Engineer: The target is a MADF domain-containing protein from Ecdysozoa.

Target sequence: MEEMQQHNMSWIEVQFLKKAVDILCQCRQTLMCTYVFAYYLKKNNQSLIFEENQKDLETATETLSEYLERDITSENLADIKQKVQDKYRYCEKRRKALLDHVHEGYEKDWWEYTIN

Starting binder: EISRKERKLRKFIRTFKRFRRTSKDDDDDDDDDDEINAIFEEIADILTDDDFDDDSDDAEPVVAKALKLLLKMS

The predicted pose of the binder on its target:
Amino acid sequence: MEEMQQHNMSWIEVQFLKKAVDILCQCRQTLMCTYVFAYYLKKNNQSLIFEENQKDLETATETLSEYLERDITSENLADIKQKVQDKYRYCEKRRKALLDHVHEGYEKDWWEYTIN
Amino acid sequence: EISRKERKLRKFIRTFKRFRRTSKDDDDDDDDDDEINAIFEEIADILTDDDFDDDSDDAEPVVAKALKLLLKMS
């Protein structure tokens, strides 16, 4: 980030960073909500699938966050850009899948709670 | 397992308290973000209430609000 500012990198060249931060924030917000939901979720086959998908998104967001912490230079820009874009696209897809699973379980009455 | 679920819930509470303490001036009001943030705030208020019993029927509103948030995000 600091080298990009020093070299006056074009606004277009850093757009992927803005998108990546937006996706990271959305994924963290979703995960935060899932921690509350999952805390009260009774164990069954669907809750186990949900928890595996939750862990997958957690790992993906941690990896995306790590890529965003790297120093960007003229030598590594193309490599970091590819890694960041691939990872935030994966995060986006997994966030949607996680939310779709919650929605389907709600519609089909799969979710059981410990506090009935 | 109880330990993982409890750690994650405590992480939620810590993260939200930290956000409240440092948040001062974001007034780009997107209507969806405001409603989502309001429901998050309702959940956090319940979870941090000294009288709250997280193992009783008192937790039903928290579960309902968390589910409502997830459905709105989709």

Analyst: The structures here are computed, not measured, so every effect on binding is a prediction.

Engineer: Is the variant with binder mutations Leu71 to Tyr and Met73 to Thr a predicted improvement or regression over the starting design, our reference?

Analyst: A regression. In helix 3, Leu71 packs against the target's His103 and Tyr106, while tyrosine keeps only His103. Met73 lies against the target's Gln29, Thr30 and Leu99, and the shorter threonine trades that for a backbone hydrogen bond to Arg95. Either loss of packing could be responsible.

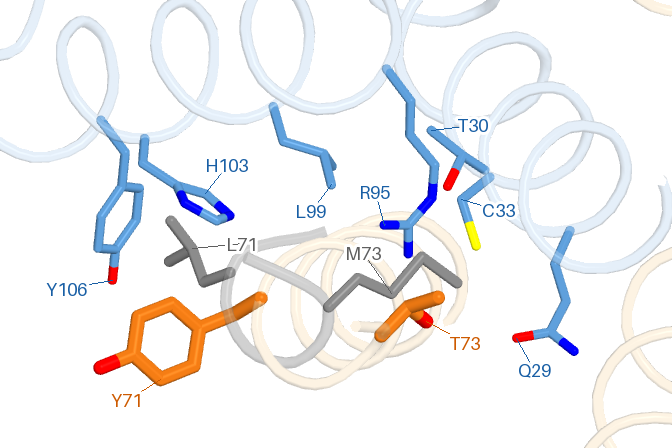
Leu71 to Tyr and Met73 to Thr near Gln29, Thr30, Leu99, His103 and Tyr106, with old side chains gray, new ones orange and target residues blue. In every panel, a dashed line is a polar contact in that particular model; the description keeps to bonds found in a majority of the models.

Engineer: Predicted gain, loss or no change from Lys8 to Arg with Leu70 to Phe?

Analyst: Loss. In helix 1, Lys8 packs on the target's Tyr35 and forms a salt bridge with Glu58; arginine turns to Ala38 and Glu51 instead. Phenylalanine keeps Leu70's contacts with the target's Cys33, Thr34, Phe37, Leu99 and Val102, adding a backbone hydrogen bond to His103. The contacts single out neither mutation.

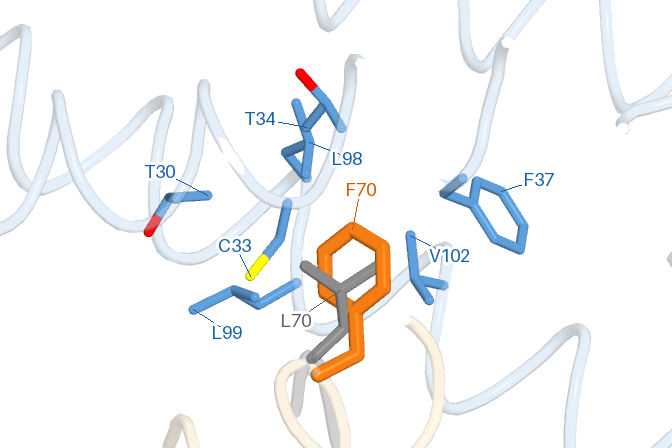
Leu70 to Phe among the target's Cys33, Thr34, Phe37, Leu99 and Val102.

Engineer: Should Glu60 to Phe with Val63 to Ala weaken or strengthen the binder's grip?

Analyst: Weaken it, in the model. Val63, in helix 3, sits against the target's Tyr40, Tyr113 and Ile115, but alanine reaches only Tyr40. Glu60 grazes the target's Ile115, and phenylalanine finds no lasting contact. Underfilling that hydrophobic patch is a plausible cause, though untested alone.

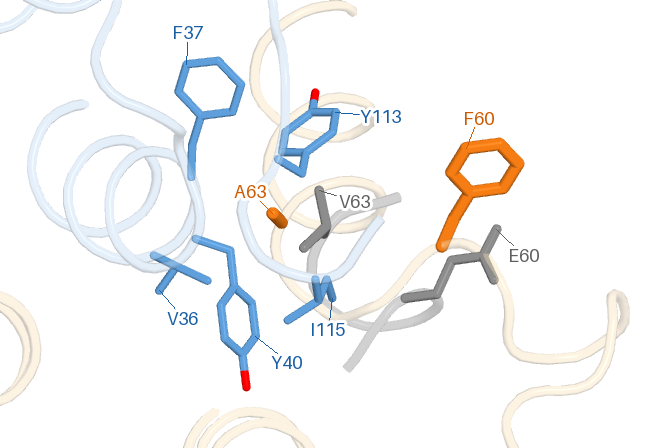
Val63 to Ala and Glu60 to Phe near the target's Tyr40, Tyr113 and Ile115.

Engineer: Does Leu67 to Ile undermine what the reference does well?

Analyst: Yes, it is predicted to. Leucine packs on the target's Tyr106, and isoleucine adds Phe37 and Tyr113, so the contacts don't explain the decline. Isoleucine branches close to the backbone, which may suit helix 3 less well.

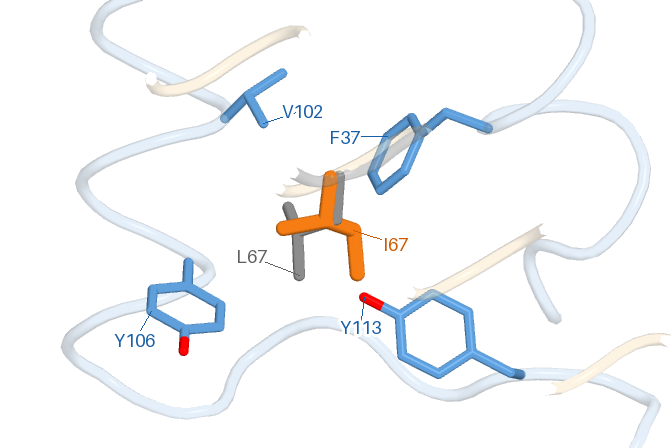
Leu67 to Ile beside the target's Phe37, Tyr106 and Tyr113.

Engineer: For predicted binding, is Phe52 to Trp an improvement or a regression?

Analyst: A regression. This loop phenylalanine only brushes the target's Tyr40. Tryptophan packs on the target's Tyr39, which loses contact with the binder's Leu9. The larger ring may just rearrange the packing without improving it.

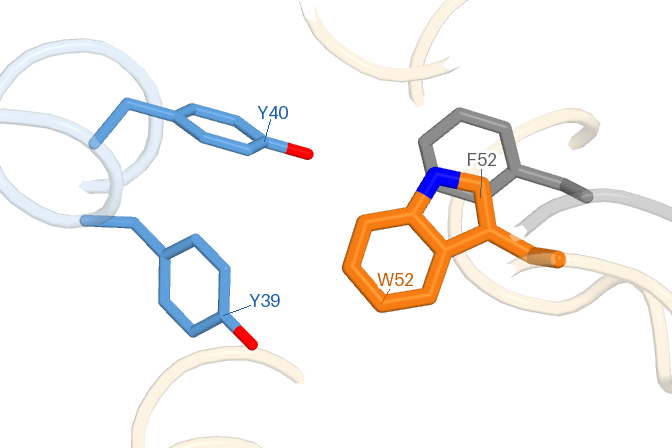
Phe52 to Trp beside the target's Tyr39 and Tyr40.

Engineer: Gain, loss or no change from Lys8 to Arg with Leu70 to Thr?

Analyst: A large predicted loss, with no reliable placement of the binder. Small, polar threonine seems a poor substitute for leucine in the mostly hydrophobic pocket around the target's Phe37, Leu99 and Val102. Arg8 gave a milder loss alongside Phe70, which points toward the threonine.

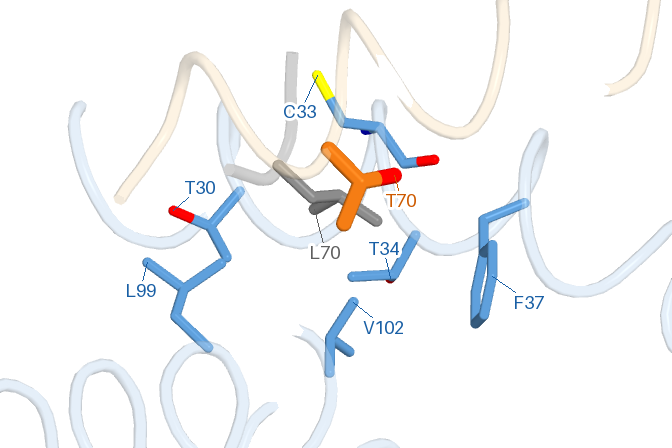
Leu70 to Thr with the target's Cys33, Thr34, Phe37, Leu99 and Val102.

Engineer: Would Ile36 to Arg with Leu69 to Pro weaken or strengthen the grip?

Analyst: Weaken it greatly, by prediction, and the pose is again uncertain. Ile36, in helix 2, skims the target's Gln29, while Leu69 packs on its Cys33. Proline could disrupt helix 3, and arginine puts a charge in place of a hydrophobic side chain. Either might do the damage.

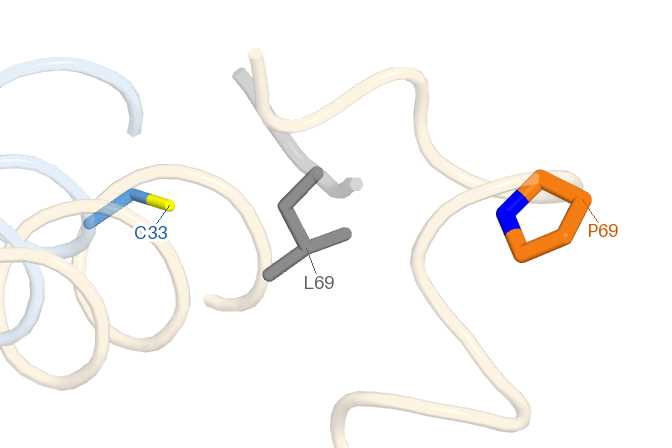
Leu69 to Pro near the target's Cys33, with the variant laid onto the earlier design's pose.

Engineer: Does Lys8 to Arg with Asp25 to Asn undermine the reference?

Analyst: Yes, predicted binding falls. Arginine loses lysine's salt bridge to the target's Glu58 and hardly meets Tyr35. Position 25 has no stable target contact either way. That suggests arginine fits less well despite its matching charge, though an indirect effect of Asn25 remains possible.

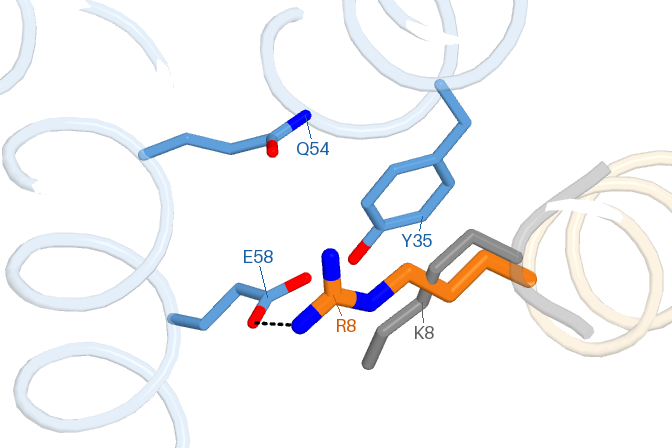
Lys8 to Arg near the target's Tyr35, Gln54 and Glu58.

Engineer: Is Val63 to Trp an improvement or a regression?

Analyst: A predicted regression. Tryptophan keeps valine's contacts with the target's Tyr40 and Tyr113 but loses Ile115. The binder shifts, and its Asp54 loses a hydrogen bond to the target's Tyr39. The ring is probably too bulky here.

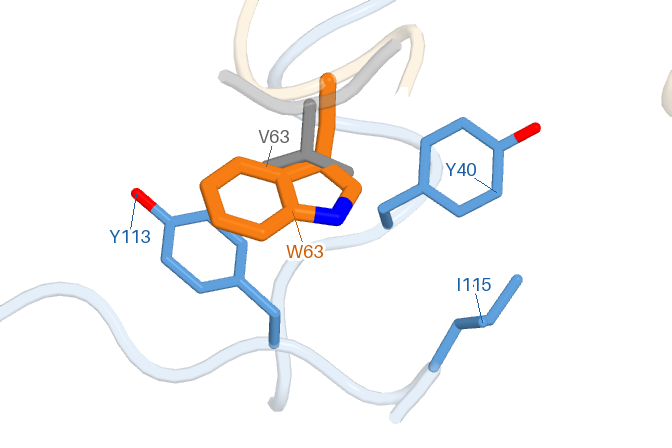
Val63 to Trp beside the target's Tyr40, Tyr113 and Ile115.

Engineer: Gain, loss or no change from Ser56 to Met with Ser74 to Met?

Analyst: A large computed loss. In a loop, Met56 packs on the target's Ile115, which serine only grazed. At the chain's end, Met74 extends serine's contact with the target's Leu99 to Asp100 and His103. These added contacts leave the drop unexplained.

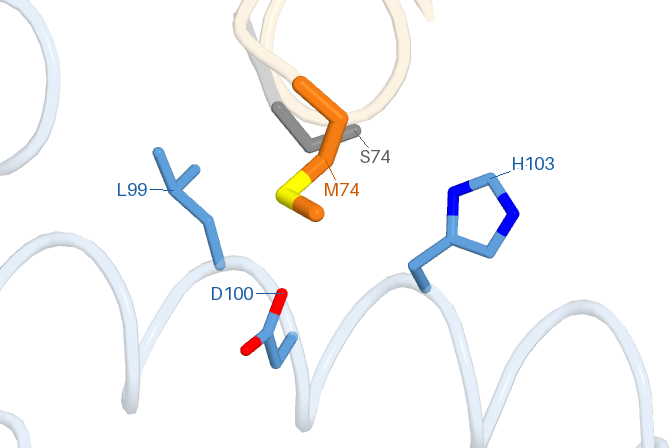
Ser74 to Met beside the target's Leu99, Asp100 and His103.

Engineer: Does Ala59 to Pro with Leu71 to Phe weaken or strengthen the modeled grip?

Analyst: Weakens it. Proline keeps alanine's contacts with the target's Tyr40 and Ile115, and phenylalanine adds Val102 to leucine's His103 and Tyr106. However, the binder's Val63 loses the target's Ile115, and Leu70 loses Thr34. Either mutation may slightly unseat helix 3.

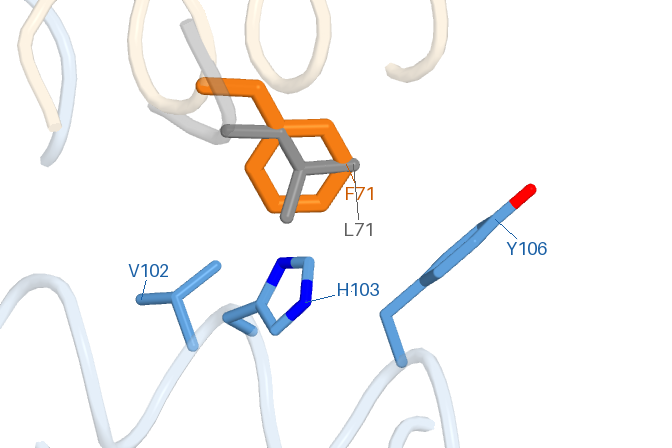
Leu71 to Phe beside the target's Val102, His103 and Tyr106.

Engineer: Does Val62 to Leu with Val63 to Leu undermine the reference?

Analyst: No, it builds on it in the prediction, and this variant becomes the reference. Leu62, like valine, only skims the target's Val36 and Tyr40. Leu63 keeps the target's Tyr40, Tyr113 and Ile115 and also reaches Phe37. Leucine may fill this patch without tryptophan's bulk, and it favors helices more than valine does, but neither mutation is tested separately.

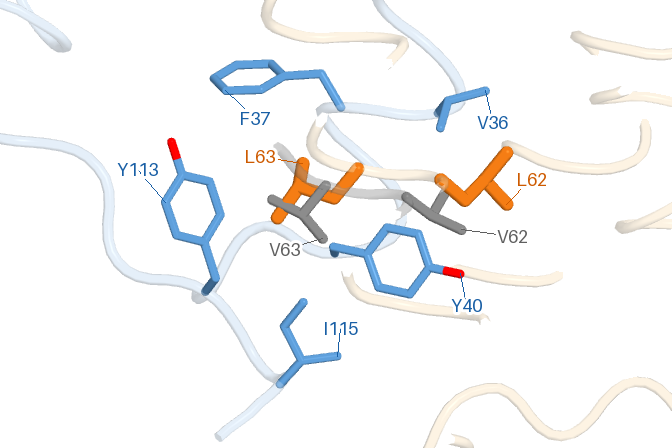
Val62 to Leu and Val63 to Leu near the target's Val36, Phe37, Tyr40, Tyr113 and Ile115.

Engineer: Is Ser74 to Gln an improvement or a regression over that reference?

Analyst: Neither; it is predicted to perform on par, so serine stays. Serine now just brushes the target's Leu99 and His103. Glutamine hydrogen-bonds to the Leu99 backbone and packs on His103, but contacts from a flexible chain end may be worth little.

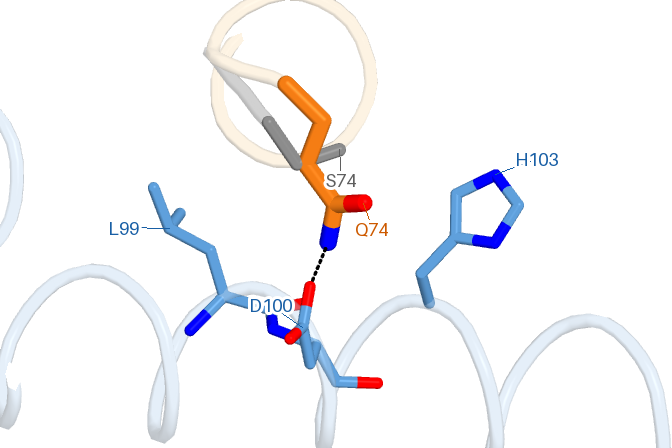
Ser74 to Gln beside the target's Leu99, Asp100 and His103.

Engineer: Gain, loss or no change from Glu60 to Tyr with Leu69 to Pro?

Analyst: A large predicted loss. Glu60's light touch on the target's Ile115 and Leu69's packing on its Cys33 both vanish. The pose shifts, and the binder's Leu70 leaves the target's Leu99 and Val102. Both Pro69 variants fare very poorly, consistent with a broken helix, though neither isolates it.

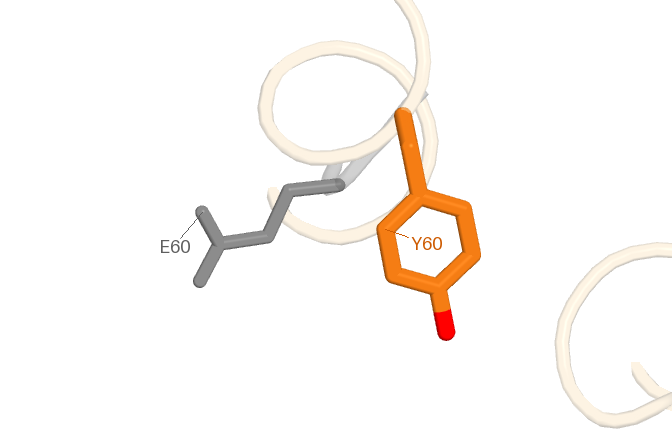
Glu60 to Tyr, with the old binder laid onto the new pose and no target residue close enough to draw.

Engineer: Should Ile43 to Met weaken or strengthen the grip?

Analyst: Strengthen it, according to the model, so Met43 joins the reference. Both side chains only graze the target's Val36 from helix 2, so the contacts don't account for the gain. Flexible methionine may settle better between the binder's helices and the target.

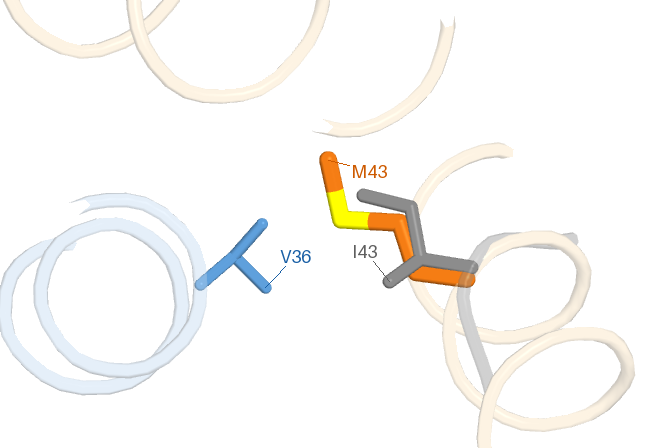
Ile43 to Met beside the target's Val36.

Engineer: Does Lys5 to Trp with Asp28 to Trp undermine the reference?

Analyst: Yes, severely in the prediction. Lys5 packs on the target's Tyr39, whereas tryptophan merely brushes Tyr35. Loop residue 28 goes from no stable contact to grazing the target's Asp22. The binder's Arg4 also loses its hydrogen bond to the target's Ala38 backbone, and Arg18 its salt bridge to Glu62. Either bulky ring might disturb how helix 1 sits.

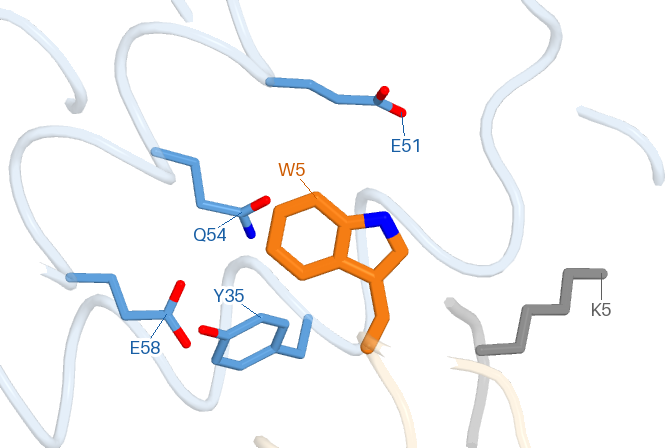
Lys5 to Trp near the target's Tyr35, Glu51, Gln54 and Glu58, with the old binder laid onto the new pose.

Engineer: Is Arg18 to Lys an improvement or a regression?

Analyst: Neither; predicted binding is about level, and arginine stays. From helix 1, both form a salt bridge with the target's Glu62 and pack against its Arg28, despite the like charge. Either long, positive side chain seems to serve.

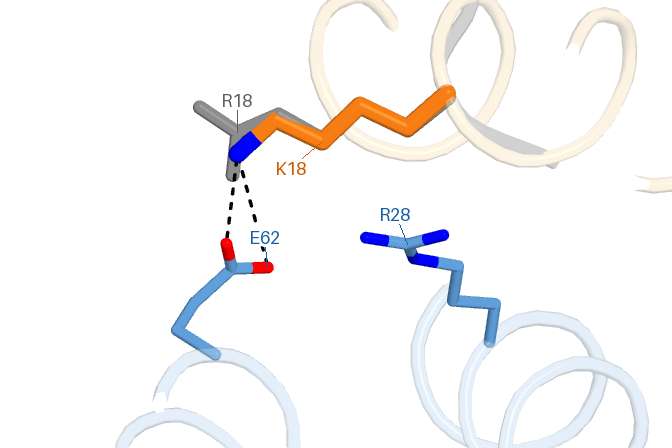
Arg18 to Lys beside the target's Arg28 and Glu62.

Engineer: Gain, loss or no change from Phe19 to Tyr with Phe40 to Leu?

Analyst: A predicted gain, and both mutations enter the reference. In helix 1, tyrosine keeps phenylalanine's packing on the target's Arg28, Gln29 and Met32, reaches Cys25 and hydrogen-bonds to Gln29. In helix 2, Leu40 keeps the target's Met32 but gives up Gln29 and Cys33. A hydroxyl suits this partly polar surface, and the smaller leucine may make room, but the credit belongs to the pair.

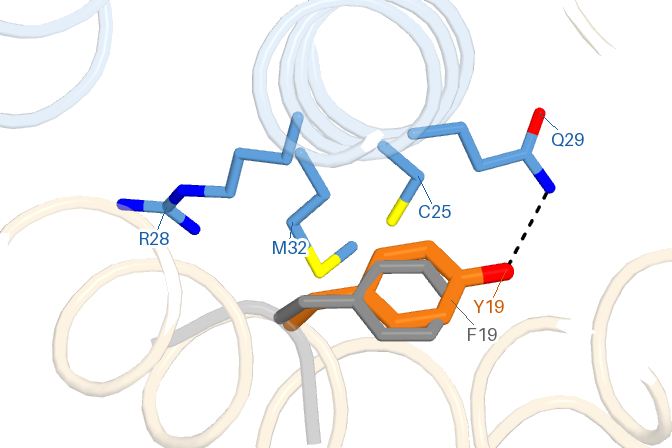
Phe19 to Tyr beside the target's Cys25, Arg28, Gln29 and Met32.

Engineer: Would Phe16 to Glu with Leu67 to Ile weaken or strengthen the grip?

Analyst: Weaken it sharply, in the model. Glu16 still meets the target's Met32, but places a charge where helix 1 had a hydrophobic ring. Leu67 now packs on the target's Phe37, and isoleucine adds Tyr106 and Tyr113. Ile67 was already unfavorable alone, and a partly buried glutamate may deepen the loss.

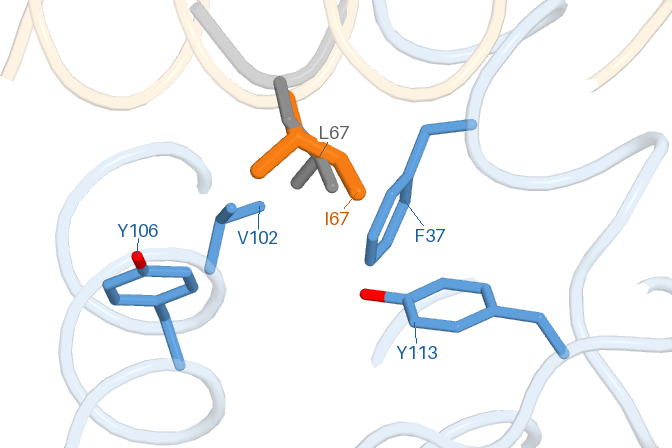
Leu67 to Ile near the target's Phe37, Tyr106 and Tyr113.

Engineer: Which design is best overall?

Analyst: The one carrying Phe19 to Tyr, Phe40 to Leu, Ile43 to Met, Val62 to Leu and Val63 to Leu. It is predicted to bind far better than the start, with a confidently modeled interface.

Final binder: EISRKERKLRKFIRTFKRYRRTSKDDDDDDDDDDEINAILEEMADILTDDDFDDDSDDAEPLLAKALKLLLKMS

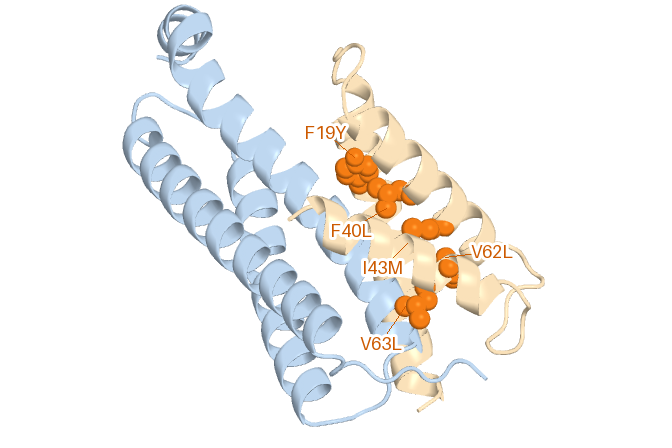
The whole final complex, with the target pale blue, the binder pale orange and side chains that differ from the start as orange spheres.

Engineer: What does this target want from a binder?

Analyst: The predictions favor an intact helix 3 lined with leucines. Leu63 meets the target's Phe37, Tyr40, Tyr113 and Ile115, and Leu70 fills the pocket around its Cys33, Phe37, Leu99 and Val102. Binder residues Leu62, Leu67, Leu69, Leu71 and Met73 extend that hydrophobic face.

The target's Met32 and Val36 are covered by hydrophobic side chains from the binder's Phe12, Phe16, Leu40 and Met43, while Tyr19 offers a ring and a hydrogen bond to the target's Gln29. Positive charges on helix 1 complement the target's acids: Arg4 and Lys8 with Glu51, Lys11 with Glu58, and arginine or lysine at 18 with Glu62.

In the binder, the predictions argue against tryptophan at 52 or 63 and isoleucine at 67. Less certainly, since they come with other mutations, they disfavor proline at 69, alanine at 63, arginine at 8, and polar replacements at 16 or 70. Extra contacts alone are a poor guide, as several variants gain them and still lose predicted binding.